Binder mutations against a flavodoxin-like domain-containing protein

The target is a flavodoxin-like domain-containing protein from Eubacteriales.

Target sequence, possibly a single domain: MKYAMFCSSATGNTGMLGQVIEELLAGETKVENPEEADLVCVGFWTDQGGADESSRKLLKTLHNRKIFLFGTAGFGDSQTYFDGVLDAVEDNLNDSNDVIGRFMCQGKMPQAIRDRYNKLKEEVPNQGAHYDLMISNFDKALTHPDQEDLVRLKAVFKEAAAKL

Starting binder sequence: GKLRFTREEKEKLSEELLKKAKEEGVKDAKRVNFIFLAPNLILAEFFDDDDEVLAVAVLDENGTIQGFEPVKR

Computed backbone of the complex, before any changes:
């Protein structure tokens, strides 16, 4: 089997997930051109409730491919939220493609984000409770992707790969 | 789980919010970032060209402004 891997990550979070997938594909042949691949793996980070621009552009070019989607979000930690993001990401794909599996988890954010939230907490005091919630979310995401995320990713990917 | 707003809806809402910010005296706001805190609670951050936040608004599930707060200097 031939596979292509495309990771887009501002913090390396999706690269961590991509590395785990490549370890599971160690006996397979990696190719650079998605048109040569039996499986195209696409890793995105969440931008405004959907995929980052680089990932969106790539997804729009894919035709007649089996696809595994994976990604991270800095804000949000529920499967309901992740499913909504994944649905929005899939909207970039035309109907000729077959998404055989998909996965998301939390991803750590840069410290500058926390520093900004702390500053805004003082500068917009009526929104202080909301910025406290966002700081709490930042702290929860700091250890992610974690070992439990990687175990879940492996299980989801193995189930998807069984469809090939 | 579908997201509350499509990309197109967010772009249109952002244009409407930026007009509202000008009416509220926040003239230098250029783009809006949305944070979905809960199903009926959305925070909108108004950025200038230098990526500084100039104001914050609270929106309901329909995108209607429930509160608007300029950043204190």
């Amino acid at each position: 089997m031939k596979y292509a891997m495309f990771c887009s990550s501002a913090t390396g979070n999706t690269g961590m997930l991509g590395q785990v997938i490549e370890e599971l594909l160690a006996g397979e042949t990696k190719v650079e051109n998605p048109e040569e691949a039996d499986l195209v793996c696409v890793g995105f980070w969440t931008d405004q409730g959907g995929a980052d621009e680089s990932s969106r552009k790539l997804l729009k070019t894919l035709h007649n491919r089996k696809i595994f989607l994976f990604g991270t979000a800095g804000f949000g930690d529920s499967q309901t939220y992740f499913d909504g993001v994944l649905d929005a990401v899939e909207d970039n794909l035309n109907d000729s493609n077959d998404v055989i599996g998909r996965f998301m988890c939390q991803g750590k954010m840069p410290q500058a984000i926390r520093d900004r939230y702390n500053k805004l907490k003082e500068e917009v005091p009526n929104q202080g409770a909301h910025y406290d919630l966002m700081i709490s979310n930042f702290d929860k995401a700091l250890t992610h992707p974690d070992q439990e995320d990687l175990v879940r990713l492996k299980a989801v990917f193995k189930e998807a790969a069984a469809k090939l | 789980g579908k997201l509350r707003f499509t990309r197109e809806e967010k772009e249109k809402l952002s244009e409407e919010l930026l007009k509202k910010a000008k009416e509220e005296g926040v003239k230098d706001a250029k783009r809006v970032n949305f944070i979905f805190l809960a199903p009926n609670l959305i925070l909108a951050e108004f950025f200038d060209d230098d990526d500084e936040v100039l104001a914050v608004a609270v929106l309901d599930e329909n995108g209607t402004i429930q509160g608007f707060e300029p950043v204190k200097r």

All structures and changes in binding described here come from computation, not from measurement.

Trial 1. Phe34Ala and Lys72Arg in the starting binder make the modelled interaction much weaker, and both are dropped. Originally, Phe34 in the first strand hydrogen-bonds through its backbone to target Gln48, while the loop residue Lys72 pairs backbone to backbone with target Glu123. The variant cannot be placed reliably on the target. Neither bond requires a particular side chain, so the harm may be indirect, perhaps through poorer support for the strand.

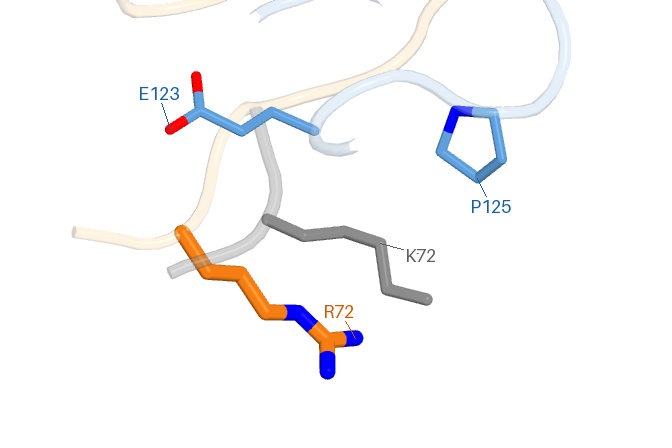
Lys72Arg, overlaid on the earlier pose near target Glu123 and Pro125, with the old side chain gray, the new one orange and target residues blue. Each close-up shows one of several predicted models, with close polar atoms joined by dashes; the text counts only contacts that most of the models share.

Trial 2. With Val53Ile and Pro70Tyr, predicted affinity is far lower than for the starting binder, which is retained. Val53 rests against target Leu120 from a loop, and Pro70 in the fourth strand grazes target Glu123 and Val124. No dependable binding mode emerges afterwards. Added bulk or the loss of proline's rigidity could be responsible.

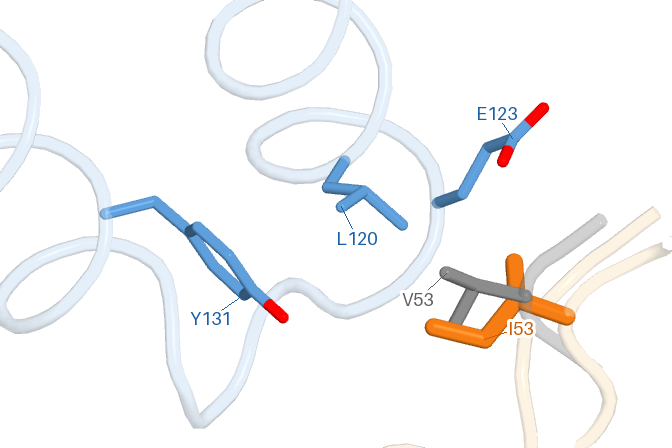
Val53Ile with target Leu120, Glu123 and Tyr131.

Trial 3. Lys10Leu and Val71Ala strengthen the modelled interaction and are carried forward. Position 10, in the binder's first helix, loses its hydrogen bond to the backbone of target Gln48, and the smaller loop residue at 71 now only brushes target Glu123 and Val124. Elsewhere, binder Glu69 gains a hydrogen bond to the backbone of target Gln127, while binder Asn33 loses its bond to target Gln48. The contact changes are mostly losses and do not explain the improvement.

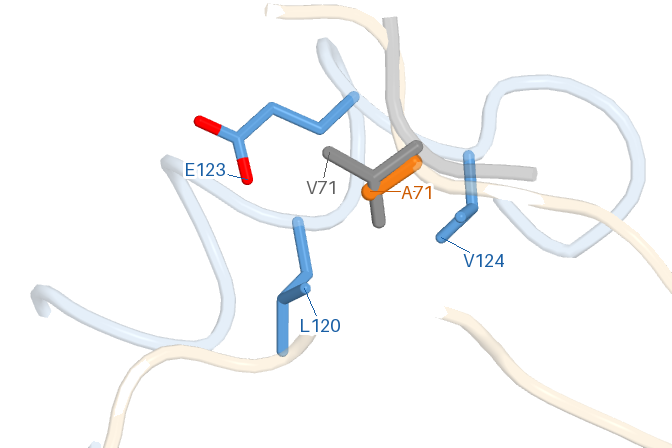
Val71Ala beside target Leu120, Glu123 and Val124.

Trial 4. Phe36Tyr and Glu52Arg put predicted affinity far below that of the best design so far. In the first strand, Tyr36 preserves the packing against target Gln48 and Gly49 and also reaches target Tyr81. In a loop, Arg52 gives up the salt bridge to target Lys119 and finds no lasting partner. Reversing a charge opposite lysine is a plausible cause, although binder Phe34 also loses its backbone bond to target Gln48. Neither mutation is kept.

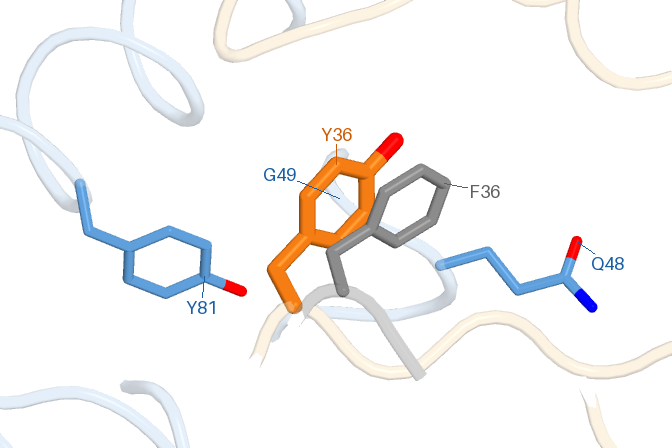
Phe36Tyr with target Gln48, Gly49 and Tyr81.

Trial 5. After Leu43Met and Glu45Gln, both in the second strand, the modelled interaction gets much weaker, and the pair is discarded. Leu43 lies against target His130 and Tyr131, and Glu45 hydrogen-bonds to that tyrosine. The variant's position on the target is uncertain. This helical patch may prefer leucine's branched shape to flexible methionine, or a charged acceptor to a neutral amide.

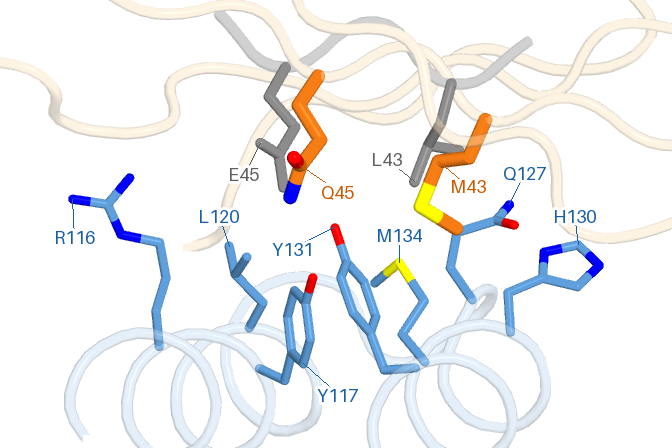
Leu43Met and Glu45Gln among target Arg116, Tyr117, Leu120, Gln127, His130, Tyr131 and Met134.

Trial 6. Arg4His and Leu41Val give higher predicted affinity, making this the best design so far. Loop position 4 has no persistent contact with the target on either side of this change. In the second strand, shortening residue 41 reduces its packing against target His130 to a light touch. Close contact there seems dispensable, but the contacts offer no clear reason for the gain.

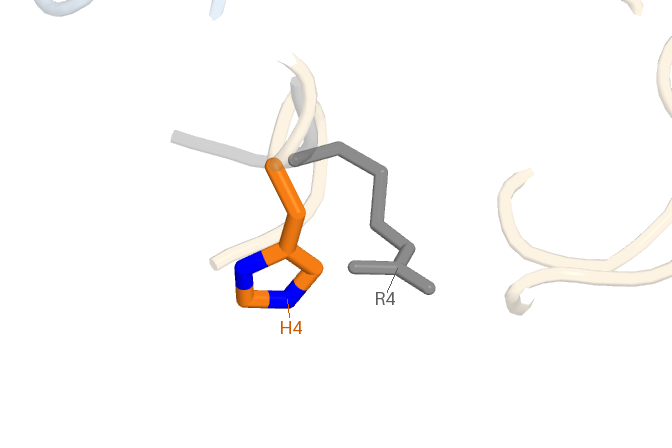
Arg4His, with no target residue near enough to draw.

Trial 7. Leu3Tyr with Glu69Gln weakens the modelled interaction greatly and is not retained. Leu3, in a loop, only skims target Gly84, whereas Tyr3 settles against target Thr80 and Tyr81. In the fourth strand, Gln69 still contacts target Val124 and Asn126 but lacks glutamate's hydrogen bonds to target Gln127. Binder Leu43 also slips off target Tyr131. These losses may outweigh the new packing, though the tyrosine could itself be unfavorable.

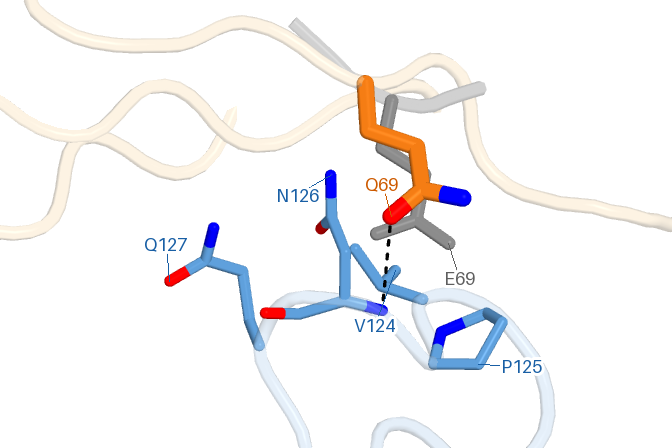
Glu69Gln beside target Val124, Pro125, Asn126 and Gln127.

Trial 8. Val56Ala and Val58Ala lower predicted affinity sharply, so both valines stay. From the third strand, Val56 fits against target Val124 and Gln127, and Val58 against target His130. The alanines scarcely reach these residues, which suggests that they leave the interface underfilled. New contacts elsewhere, including a salt bridge from binder Glu45 to target Arg116, do not compensate.

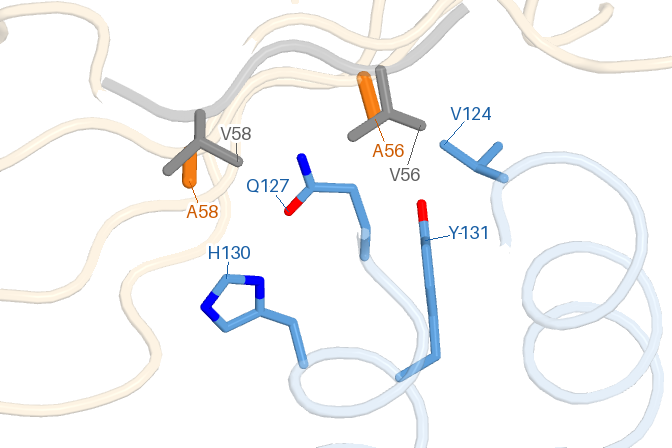
Val56Ala and Val58Ala facing target Val124, Gln127, His130 and Tyr131.

Trial 9. Leu37Tyr and Lys72His leave predicted affinity about the same and are not adopted. In the first strand, Tyr37 keeps leucine's contacts with target Phe75, His130 and Met134. It also reaches target Leu133, hydrogen-bonds to His130 and makes a backbone bond to target Asn137. His72 reproduces lysine's contacts with target Glu123 and Pro125. The pair appears tolerated, but the added contacts bring no net benefit.

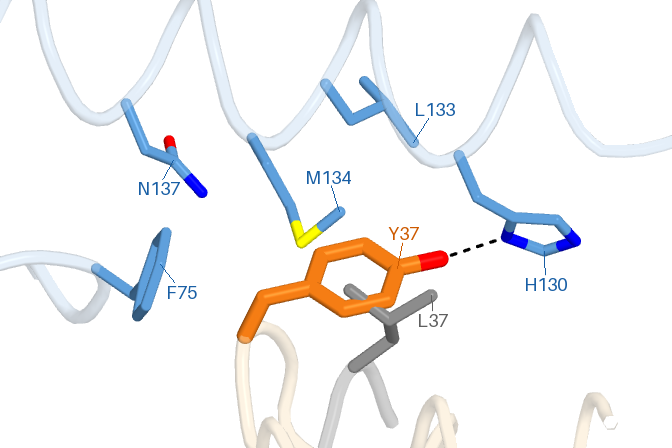
Leu37Tyr among target Phe75, His130, Leu133, Met134 and Asn137.

Trial 10. With Phe36Ser and Lys72Arg, the modelled interaction becomes far weaker, and both are set aside. Phe36 covers target Gln48 and Gly49, and Lys72 lies along target Glu123 and Pro125, but the variant yields no trustworthy complex. Serine is probably too small to replace the ring. However, Lys72Arg is also present in trial 1, so it may share the blame.

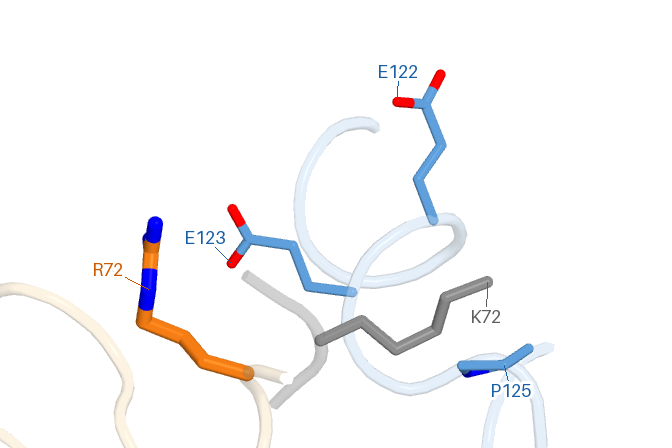
Lys72Arg, overlaid on the earlier pose, with target Glu122, Glu123 and Pro125.

Trial 11. Leu43Ser and Val56His result in much lower predicted affinity and are dropped. Ser43 hydrogen-bonds to target His130 in place of leucine's packing against His130 and Tyr131. His56 now contacts both of those target rings and still meets target Gln127, but leaves target Val124. Binder Glu52 also loses its salt bridge to target Lys119. Polar side chains seem to be poor substitutes for nonpolar ones on this patch.

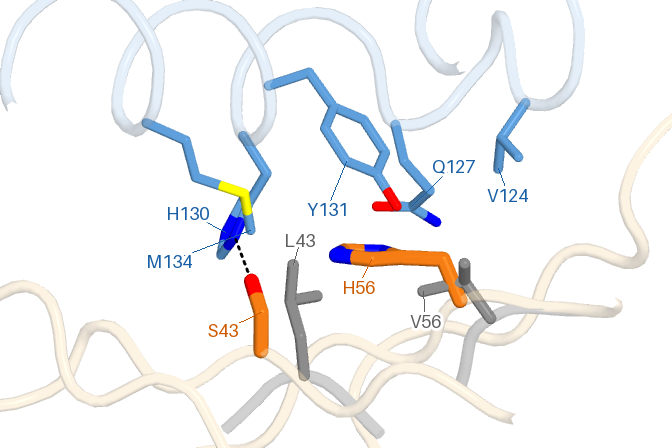
Leu43Ser and Val56His with target Val124, Gln127, His130, Tyr131 and Met134.

Trial 12. Combining Phe34Thr and Glu69Val makes the modelled interaction much weaker, and the best design so far stands. Phe34 has its backbone bond to target Gln48, and Glu69 hydrogen-bonds to the target loop at Asn126 and Gln127. Valine's side chain cannot form such bonds, which may contribute, but the variant's placement is too uncertain to show new contacts.

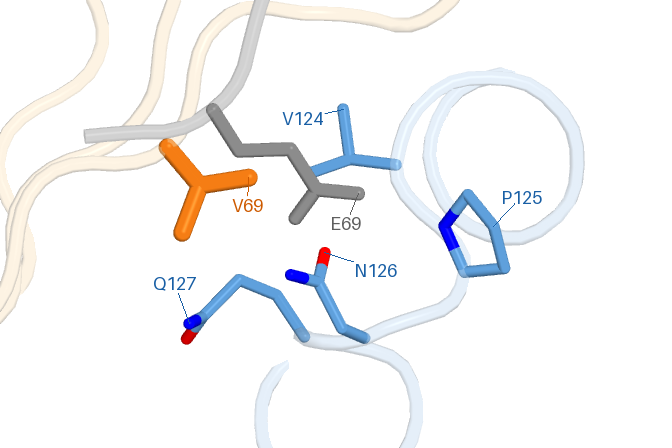
Glu69Val beside target Val124, Pro125, Asn126 and Gln127.

Trial 13. Phe5Trp and Val58Thr raise predicted affinity, and both are kept. Loop position 5 goes from having no regular partner to grazing target Ala88. Thr58 preserves valine's packing against target His130 and adds a hydrogen bond to target Gln127, while binder Glu45 gains a salt bridge to target Arg116. Threonine plausibly suits these polar neighbors by offering a hydroxyl within a valine-like shape, although its effect is not isolated.

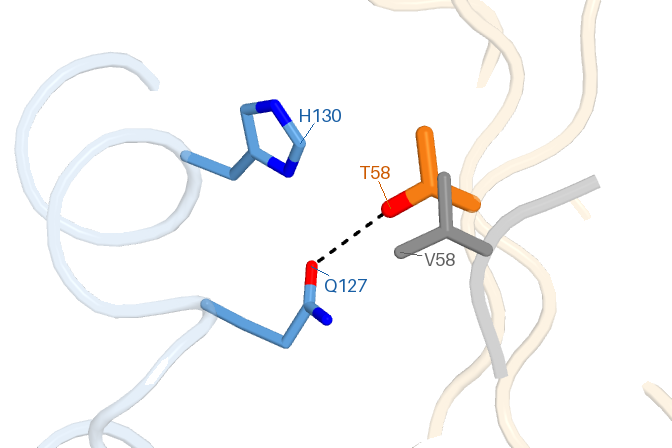
Val58Thr with target Gln127 and His130.

Trial 14. With Asn33Tyr and Phe47Ile added, the modelled interaction gets stronger, and both go forward. In the first strand, Asn33 hardly meets target Gln48, whereas Tyr33 lies against it and hydrogen-bonds to target Asp47. In the second strand, Ile47 gives up most of phenylalanine's contact with target Arg116. Binder Phe36 gains a backbone bond to target Tyr81, and binder Thr58 trades packing for a hydrogen bond at target His130. Tyrosine's longer reach is a likely contributor, but either mutation could matter.

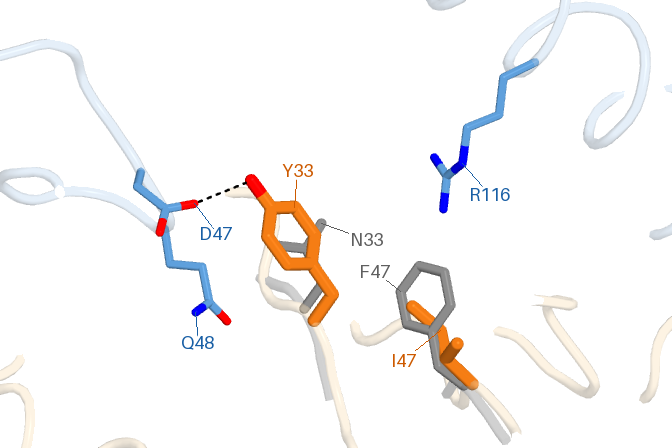
Asn33Tyr and Phe47Ile with target Asp47, Gln48 and Arg116.

Trial 15. Phe34Leu and Glu45Asp bring a large fall in predicted affinity and are discarded. Leu34 keeps the backbone bond to target Gln48 but loses the packing there. Asp45 forms neither the salt bridge to target Arg116 nor the hydrogen bond to target Tyr131, suggesting that length matters as well as charge. The bonds from binder Tyr33 to target Asp47 and from binder Phe36 to target Tyr81 also disappear.

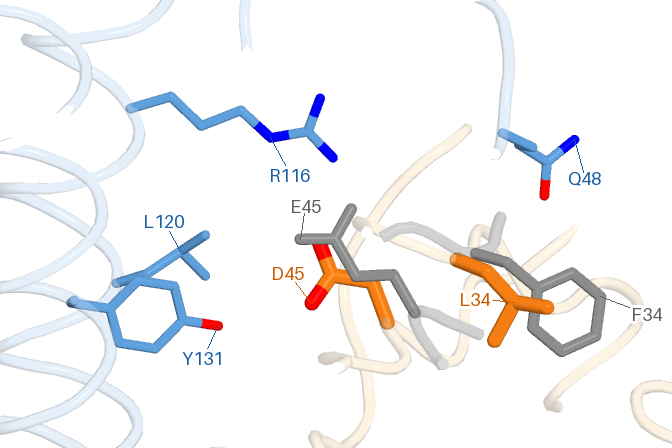
Phe34Leu and Glu45Asp with target Gln48, Arg116, Leu120 and Tyr131.

Trial 16. After Arg7Gln and Arg73Pro, the modelled interaction is essentially unchanged, and both arginines stay. In the first helix, Gln7 still lies against target Arg56 and removes the pairing of like charges, but loses a hydrogen bond to the backbone of target Asp47. At the binder's end, Pro73 forfeits a salt bridge to target Glu123. These effects may cancel, or each may be small.

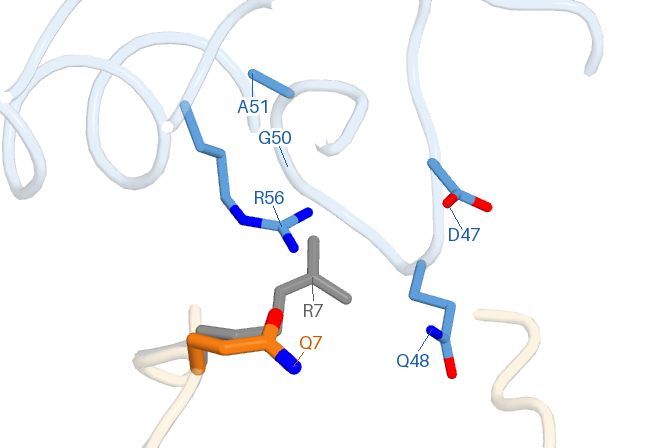
Arg7Gln near target Asp47, Gln48, Gly50, Ala51 and Arg56.

Trial 17. Glu45Asp and Val56Leu leave predicted affinity far lower, and neither is kept. Asp45 holds the hydrogen bond to target Tyr131 this time, but again lacks the salt bridge to target Arg116. Leu56 retains valine's contacts and extends to Tyr131, while binder Leu43 loses its packing on that ring. The shared outcome with trial 15 points toward the shorter acid, though crowding by leucine may add to it.

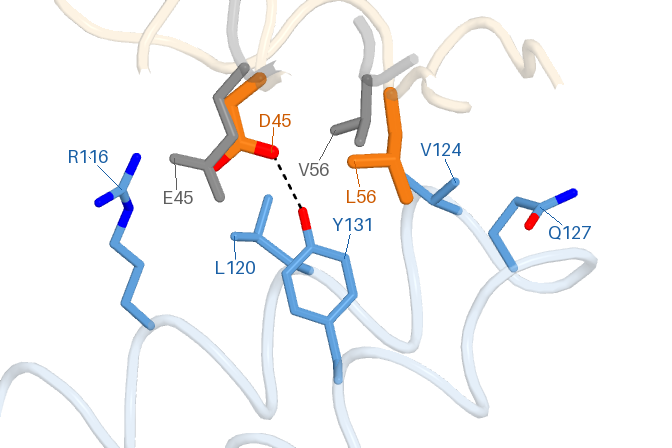
Glu45Asp and Val56Leu among target Arg116, Leu120, Val124, Gln127 and Tyr131.

The best design overall comes from trial 14 and carries Arg4His, Phe5Trp, Lys10Leu, Asn33Tyr, Leu41Val, Phe47Ile, Val58Thr and Val71Ala. Its predicted affinity is much higher than the starting binder's, and its interface is modelled with confidence.

Final binder sequence: GKLHWTREELEKLSEELLKKAKEEGVKDAKRVYFIFLAPNVILAEFIDDDDEVLAVATLDENGTIQGFEPAKR

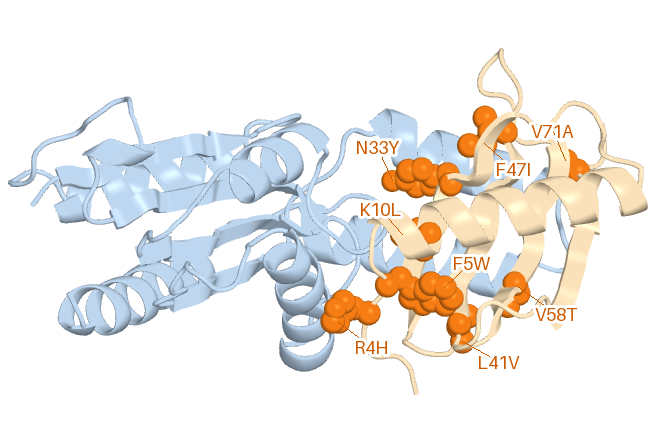
The whole final complex, with the target pale blue, the binder pale orange and side chains that differ from the start as orange spheres.

The predictions favor a binder whose strands bring well-fitted nonpolar side chains to the target, although the paired mutations make each individual preference an inference. Binder Leu43 meets target His130 and Tyr131, Val56 meets target Val124 and Gln127, and Val53 meets target Leu120. Binder Ile35 and Leu37 cover target Met134, with apparent room for tyrosine at 37. Along the target's Asp47 to Gly49 loop, the favored binder residues are aromatic: Tyr33, Phe34 and Phe36.

Around this packing, the predictions favor polar groups of suitable reach: glutamate at binder position 45 for target Arg116 and Tyr131, at 52 for target Lys119 and at 69 for target Asn126 and Gln127, with threonine at 58 for target Gln127 and His130. They argue against shortening or neutralizing binder Glu45, reversing the charge at 52, removing the acid at 69, and replacing Phe34, Phe36, Leu43 or Val56. Arginine at 72 and the pairing of Ile53 with Tyr70 are also suspect. Extra contacts alone do not ensure higher predicted affinity, especially when established ones are lost.